# Side-chain replacements in a minibinder against a Kyanoviridae virion protein

The starting design is an 84-residue helical minibinder set against a virion structural protein, or possibly one domain of it, from an unclassified Kyanoviridae virus. All structures and binding effects are computed estimates that still need experimental confirmation.

Target: MRAPNINPMNTKITGQDLINYREHWKAQGATNADIVRGAGYITIRKDGTQRLNFTEFYENILIARGRMWRITVNVAENTSAGAQPIWSDSFTTSSRSARSVAHKVRALTHLTGARCKRVVENGVVKLYPYRSNQMVAYNLPA

Starting binder: GDVDLEDLTPEEQREFMELMREAFASGRPSDFVALLGGELTPRTARRRVRKLVARMRAQRFSPREIRRIRRALRREYRRALRAQ

Backbone model:
């Protein structure tokens, strides 16, 4: 049985809505491929063919269940007028280890082994490298 | 993504393996290469395939199915390594 395509604008269903969507259509006998497509986890290739993003779909199921989370990393220039954004990136992880996440963030931002002032507030870590005017901010795993 | 299957419940591991099975049956193996994240080198690619094969055996995939998926995974990892 085919799940209806309720996402004509390629908007992805996420969060609890995704869990509910999957539960509903599994109960109706829909295949995982139909559910992935109907929930908007598709990419259109250059030749017009459709790729089903099973990986991204399942990552978002795990995120909605609190088994994975997205770590957003923001790099800014720390000035007298406040932090001025430079760039941002993100990655997803199933690791609950703050140390493991910190290691990945430091690698991503080229701070491996650098001494930094570290401030943690409201689930956000801010790193202020002592020999730089940059600040790196990222969220902790929930 | 950066999924460690050991962080998932046994039920979630079964779900992941069933999704992989369906993706490969529909001819879409590339969709699962990226899920096993981390640095991609010839050594890590080989290790990822071995871990997936062990999981397929634990979930009682047939030997024919395992051989087919293993071959497809190796092909996709070789393609991904060349694209770097």
């Amino acid at each position: 049985m085919r799940a209806p395509n309720i996402n004509p604008m390629n908007t992805k269903i996420t969060g609890q809505d995704l869990i509910n969507y999957r539960e509903h259509w599994k109960a109706q006998g829909a295949t995982n491929a139909d559910i992935v497509r109907g929930a908007g986890y598709i990419t259109i290739r250059k030749d017009g063919t459709q790729r089903l993003n099973f990986t991204e779909f399942y990552e978002n199921i795990l995120i909605a269940r609190g088994r994975m989370w997205r770590i957003t990393v923001n790099v800014a220039e720390n000035t007298s007028a406040g932090a001025q954004p430079i760039w941002s990136d993100s990655f997803t992880t199933s690791s609950r280890s703050a140390r493991s996440v910190a290691h990945k963030v430091r690698a991503l931002t080229h701070l491996t082994g650098a001494r930094c002032k570290r401030v943690v507030e409201n689930g956000v870590v801010k790193l202020y490298p002592y020999r730089s005017n940059q600040m790196v901010a990222y969220n902790l795993p929930a | 993504g950066d999924v460690d299957l050991e962080d998932l419940t046994p039920e979630e591991q079964r779900e992941f393996m069933e999704l992989m099975r369906e993706a490969f049956a529909s001819g879409r193996p590339s969709d699962f290469v990226a899920l096993l994240g981390g640095e991609l080198t010839p050594r890590t690619a080989r290790r990822r395939v071995r871990k997936l094969v062990a999981r397929m055996r634990a979930q009682r995939f047939s030997p024919r199915e395992i051989r087919r998926i293993r071959r497809a995974l190796r092909r996709e990892y070789r393609r991904a390594l060349r694209a770097q």

The binder's first two helices lie against a target helix carrying Phe54, Thr55, Tyr58, Glu59 and Leu62, while its N-terminal loop forms backbone hydrogen bonds with target Thr92 and Ser94. Each design is made from the current lead, initially this one, and compared with it.

## Glutamate in place of Asp2

Binder Asp2 makes those backbone bonds and a salt bridge with target Lys104. Taken on its own, glutamate here appears binding-neutral in the prediction. It keeps these interactions and adds packing on Lys104, but the replacement is not retained.

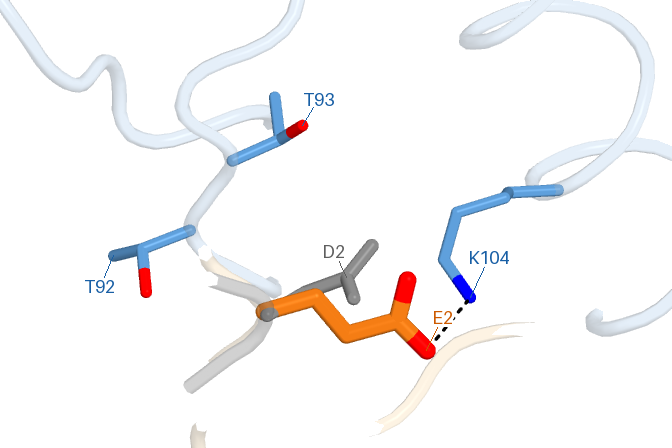
Glutamate in place of Asp2 near target Thr92, Thr93 and Lys104, with the old side chain gray, the new one orange and target residues blue. Dashes in these pictures mark polar contacts in a single prediction; the text counts only contacts that most of the models share.

## Aspartate in place of Glu12

Binder Glu12, in the first helix, forms salt bridges with target Arg65 and Arg67, packs on Leu62 and hydrogen-bonds to Tyr58 through its backbone. The aspartate variant is predicted to bind less tightly than the current lead. It keeps only the Arg67 contacts, probably because it is too short to reach both arginines.

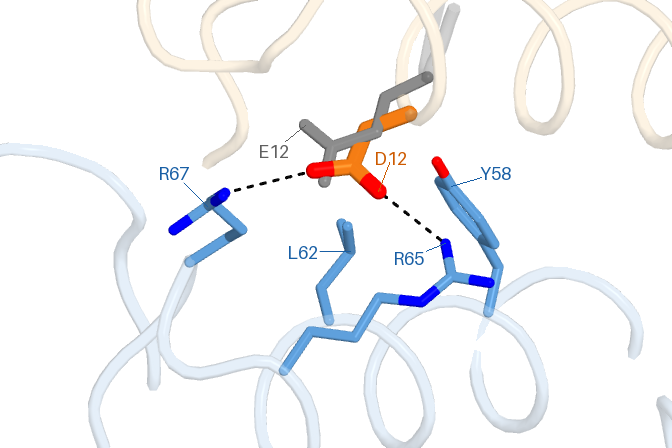
Aspartate in place of Glu12, with target Tyr58, Leu62, Arg65 and Arg67.

## Methionine in place of Leu35

Binder Leu35, in the second helix, rests on target Thr55 and Glu59. With methionine here, the computed result is enhanced binding, and this design becomes the current lead. The partners are unchanged, so the contacts do not explain the gain, although a flexible, unbranched chain may fit more easily.

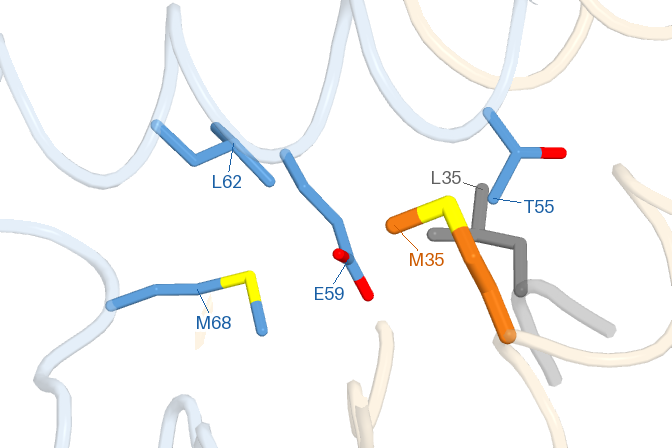
Methionine in place of Leu35, with target Thr55, Glu59, Leu62 and Met68.

## Methionine in place of Glu22

Binder Glu22, in the first helix, hydrogen-bonds to and packs against target Asn32. The methionine variant looks like a step backward in the model. It packs on target Phe54 instead, which apparently does not make up for the lost hydrogen bond.

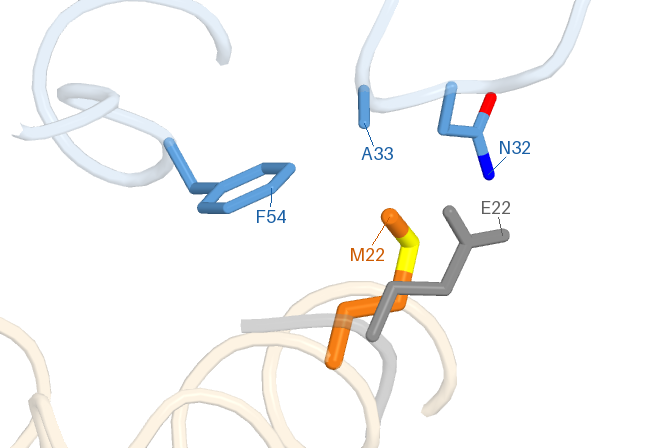
Methionine in place of Glu22, with target Asn32 and Phe54.

## Leucine in place of Glu15, phenylalanine in place of Glu22

Binder Glu15, in the first helix, forms salt bridges with target Arg22 and Arg65 and a hydrogen bond with Tyr58, while binder Glu22 engages target Asn32. With both replaced, the binder is predicted to bind far worse. No reliable bound arrangement emerges, and neither replacement can be singled out.

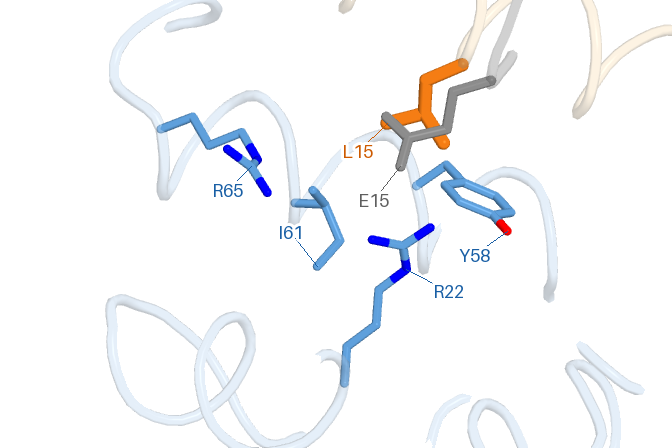
Leucine in place of Glu15, with target Arg22, Tyr58, Ile61 and Arg65.

## Threonine in place of Asp7, methionine in place of Ala23

Binder Asp7, in the N-terminal loop, hydrogen-bonds to target Ser94, and binder Ala23, in the first helix, touches target Phe54. Relative to the current lead, the pair lowers predicted affinity. Methionine still meets Phe54, but threonine only grazes Ser94, and binder Glu15 leaves target Tyr58. Either replacement could be responsible.

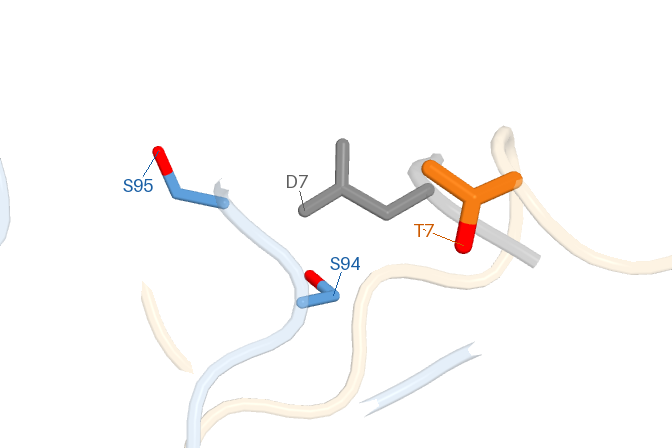
Threonine in place of Asp7, with target Ser94 and Ser95.

## Serine in place of Asp31

Binder Asp31, in the second helix, forms a salt bridge with target Arg51. Taken alone, serine appears neutral for computed binding and is not retained. It only brushes target Thr55, suggesting that the salt bridge contributes little.

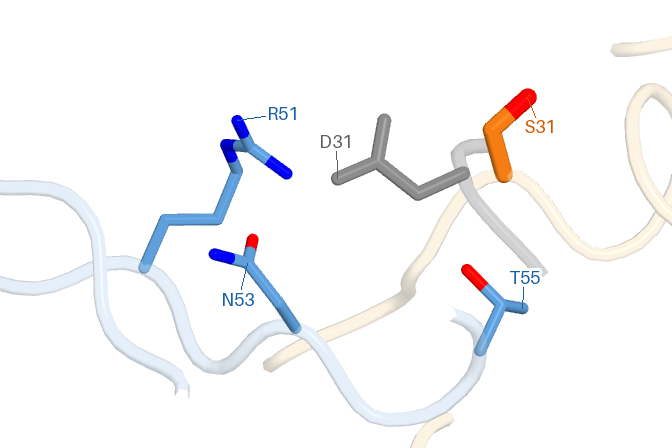
Serine in place of Asp31, with target Arg51, Asn53 and Thr55.

## Tyrosine in place of Phe16, asparagine in place of Leu19

In the first helix, binder Phe16 packs on target Tyr58, and binder Leu19 on target Asn32, Phe54 and Tyr58. The double variant's complex is modelled as less tight than the current lead's. Tyrosine adds a hydrogen bond to target Thr55, but asparagine keeps only Phe54. The binder shifts, and its Asp2 loses the backbone bonds and salt bridge. This aromatic patch may suit nonpolar partners better.

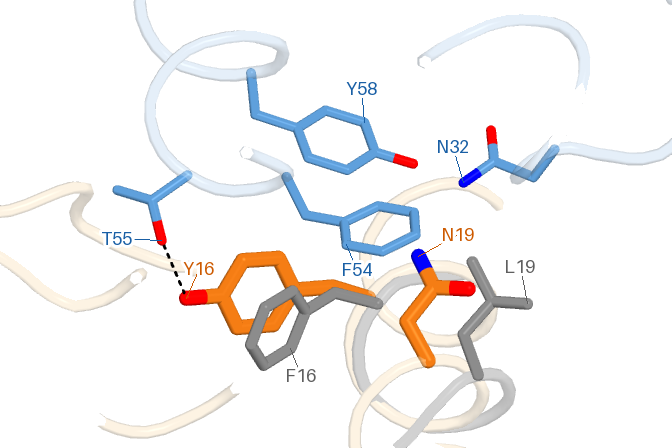
Tyrosine in place of Phe16 and asparagine in place of Leu19 near target Asn32, Phe54, Thr55 and Tyr58, with the old binder laid onto the new pose.

## Leucine in place of Glu15, methionine in place of Glu39

Binder Glu15 contacts target Arg22, Arg65 and Tyr58, whereas binder Glu39, in the second helix, has no steady partner. The predicted effect of the two replacements is enhanced binding, and both enter the current lead. Leucine packs on Arg22 and Tyr58, and methionine reaches target Ser95. Nonpolar packing may outweigh the lost salt bridges, though the credit cannot be divided. Leucine's presence here also casts suspicion on the phenylalanine it was paired with earlier.

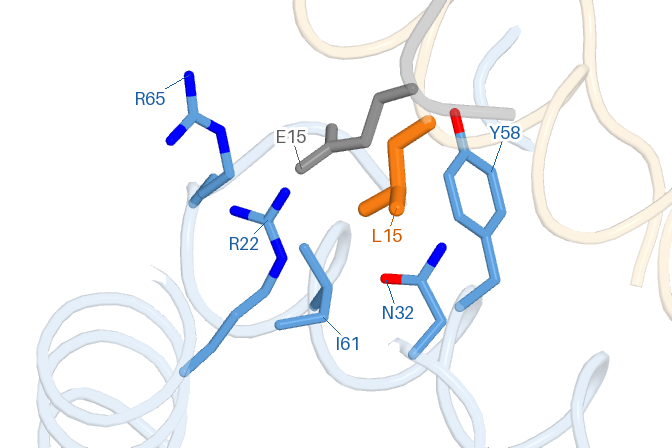
Leucine in place of Glu15, with target Arg22, Asn32, Tyr58, Ile61 and Arg65.

## Phenylalanine in place of Met35

Binder Met35 lies on target Thr55 and Glu59. In the prediction, phenylalanine here looks like a setback. The ring additionally reaches target Tyr58 and Met68, but binder Asp2 loses its backbone-to-backbone bonds with target Thr92 and Ser94. The rigid bulk may displace the N-terminal loop.

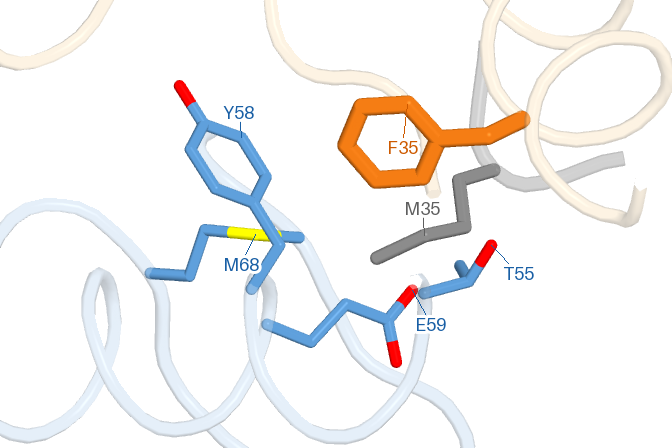
Phenylalanine in place of Met35, with target Thr55, Tyr58, Glu59 and Met68.

## Arginine in place of Glu22 and of Gln84

Binder Glu22 hydrogen-bonds to target Asn32 and packs on Phe54, while the binder's C-terminal Gln84 touches target Ala107 and hydrogen-bonds to Thr112. With two arginines, the binder ends up with far worse predicted binding. The model finds no dependable placement. Added positive charge may be unwelcome on this arginine- and lysine-rich target, but the two effects cannot be separated.

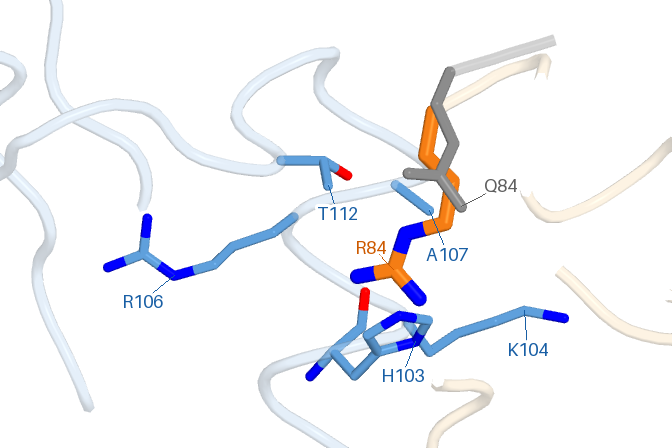
Arginine in place of Gln84 near target His103, Lys104, Arg106, Ala107 and Thr112, with the variant laid onto the earlier design's pose.

## Phenylalanine in place of Met35, alanine in place of Arg48

Binder Met35 packs on target Thr55 and Glu59, and binder Arg48, in the third helix, just brushes target Ser100. Relative to the current lead, computed affinity is sharply lowered. Phenylalanine now touches only Thr55, and alanine has no steady partner. The drop exceeds that of phenylalanine alone, implicating the alanine, although Arg48's slight contact does not explain why.

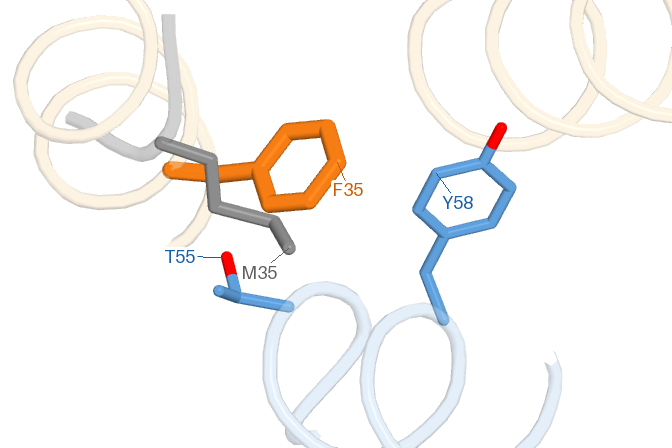
Phenylalanine in place of Met35 near target Thr55 and Tyr58, with the old binder laid onto the new pose.

## Glutamine in place of Leu15, threonine in place of Phe32

Binder Leu15 packs on target Arg22 and Tyr58, and binder Phe32, in the second helix, on target Phe54 and Thr55. Taken together, the replacements appear to strongly disfavor modelled binding. No convincing complex forms, plausibly because two hydrophobic contacts turn polar at once.

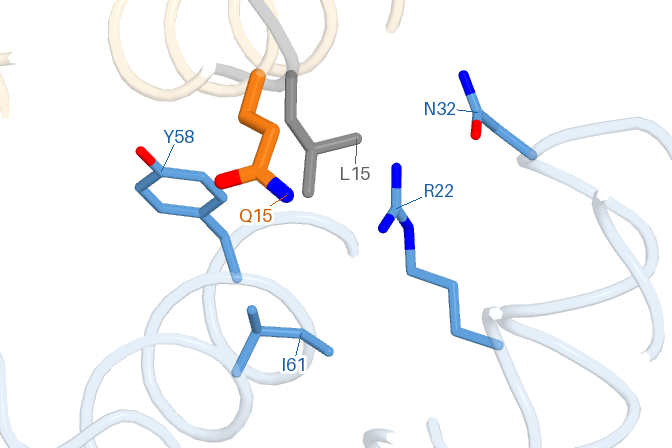
Glutamine in place of Leu15 near target Arg22, Asn32, Tyr58 and Ile61, with the variant laid onto the earlier design's pose.

## Asparagine in place of Asp2

Binder Asp2 bonds to the backbone of target Thr92 and Ser94, packs on Thr93 and pairs with Lys104. The asparagine variant is predicted to bind about as tightly as the current lead and is not retained. It touches these residues only lightly, so neither the charge nor these bonds seem essential.

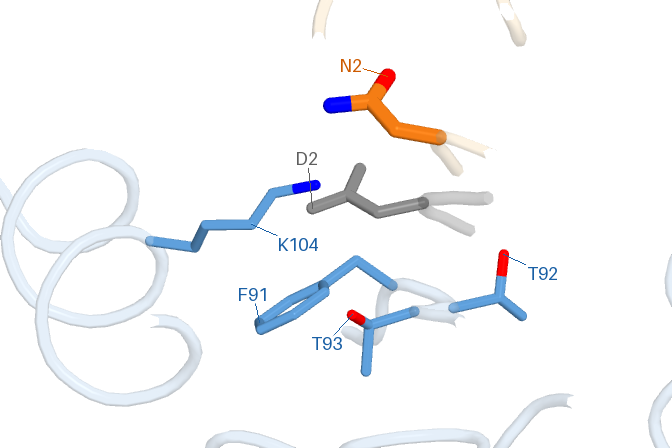
Asparagine in place of Asp2, with target Phe91, Thr92, Thr93 and Lys104.

## Glutamine in place of Asp2, tryptophan in place of Leu15

Binder Asp2 lies along target Thr92 to Ser94 and pairs with Lys104, while binder Leu15 packs on target Arg22 and Tyr58. The computed result of replacing both is enhanced binding, giving a new current lead. Glutamine keeps the backbone bonds and adds a hydrogen bond to Thr93. Tryptophan spreads across target Arg22, Phe57, Tyr58 and Ile61. That broader packing is a plausible cause, but neither replacement is tested alone.

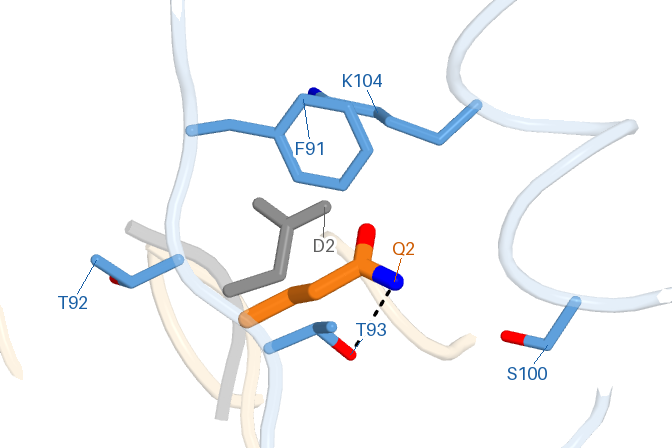
Glutamine in place of Asp2, with target Phe91, Thr92, Thr93, Ser100 and Lys104.

## Methionine in place of Phe16, tyrosine in place of Phe32

Binder Phe16 packs on target Tyr58, and binder Phe32 on target Phe54, Thr55 and Tyr58. In the model, this pair looks like a large step backward. Both keep their partners, and tyrosine adds a hydrogen bond to the Phe54 backbone. Binder Gln2 loses target Thr93, and binder Glu11 its salt bridge with target Arg22, but these changes hardly explain so large a drop.

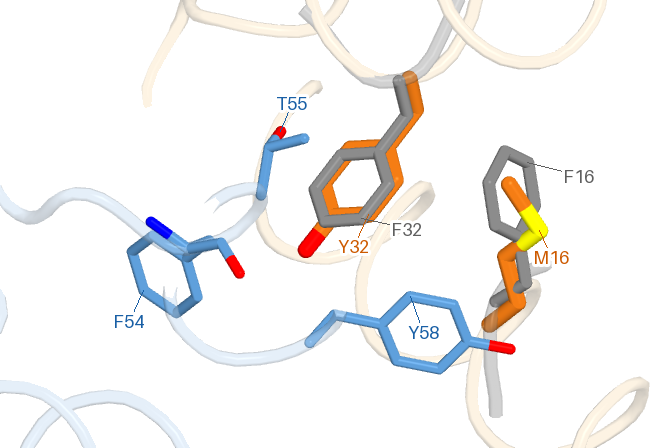
Methionine in place of Phe16 and tyrosine in place of Phe32, with target Phe54, Thr55 and Tyr58.

## What the predictions favor

The best design overall carries Gln2, Trp15, Met35 and Met39. Its interface is confidently modelled, and it is predicted to bind far better than the starting design.

Final binder: GQVDLEDLTPEEQRWFMELMREAFASGRPSDFVAMLGGMLTPRTARRRVRKLVARMRAQRFSPREIRRIRRALRREYRRALRAQ

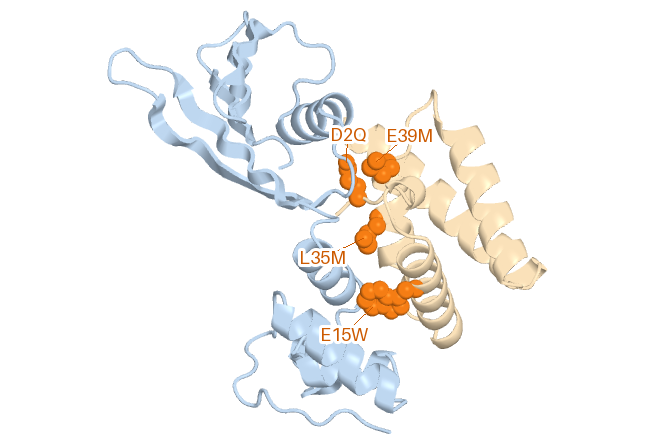
The final complex, with the target pale blue, the binder pale orange and side chains that differ from the start as orange spheres.

The predictions favor nonpolar cover for the target's Phe54, Phe57, Tyr58 and Ile61, supplied by binder Trp15, Phe16, Leu19 and Phe32. Over target Thr55 and Glu59, binder position 35 does better with methionine than with leucine or phenylalanine. Around this core, the models prefer glutamate at binder position 12, long enough to reach target Arg65 and Arg67, and at position 22, hydrogen-bonding to target Asn32.

Binder positions 2 and 31 tolerate neutral polar residues, and Met39 has no steady contact in the final complex, leaving its role uncertain. The predictions argue against shortening Glu12 or giving up Glu22 and, on the evidence of paired replacements only, against making the core more polar, adding arginines or removing binder Arg48.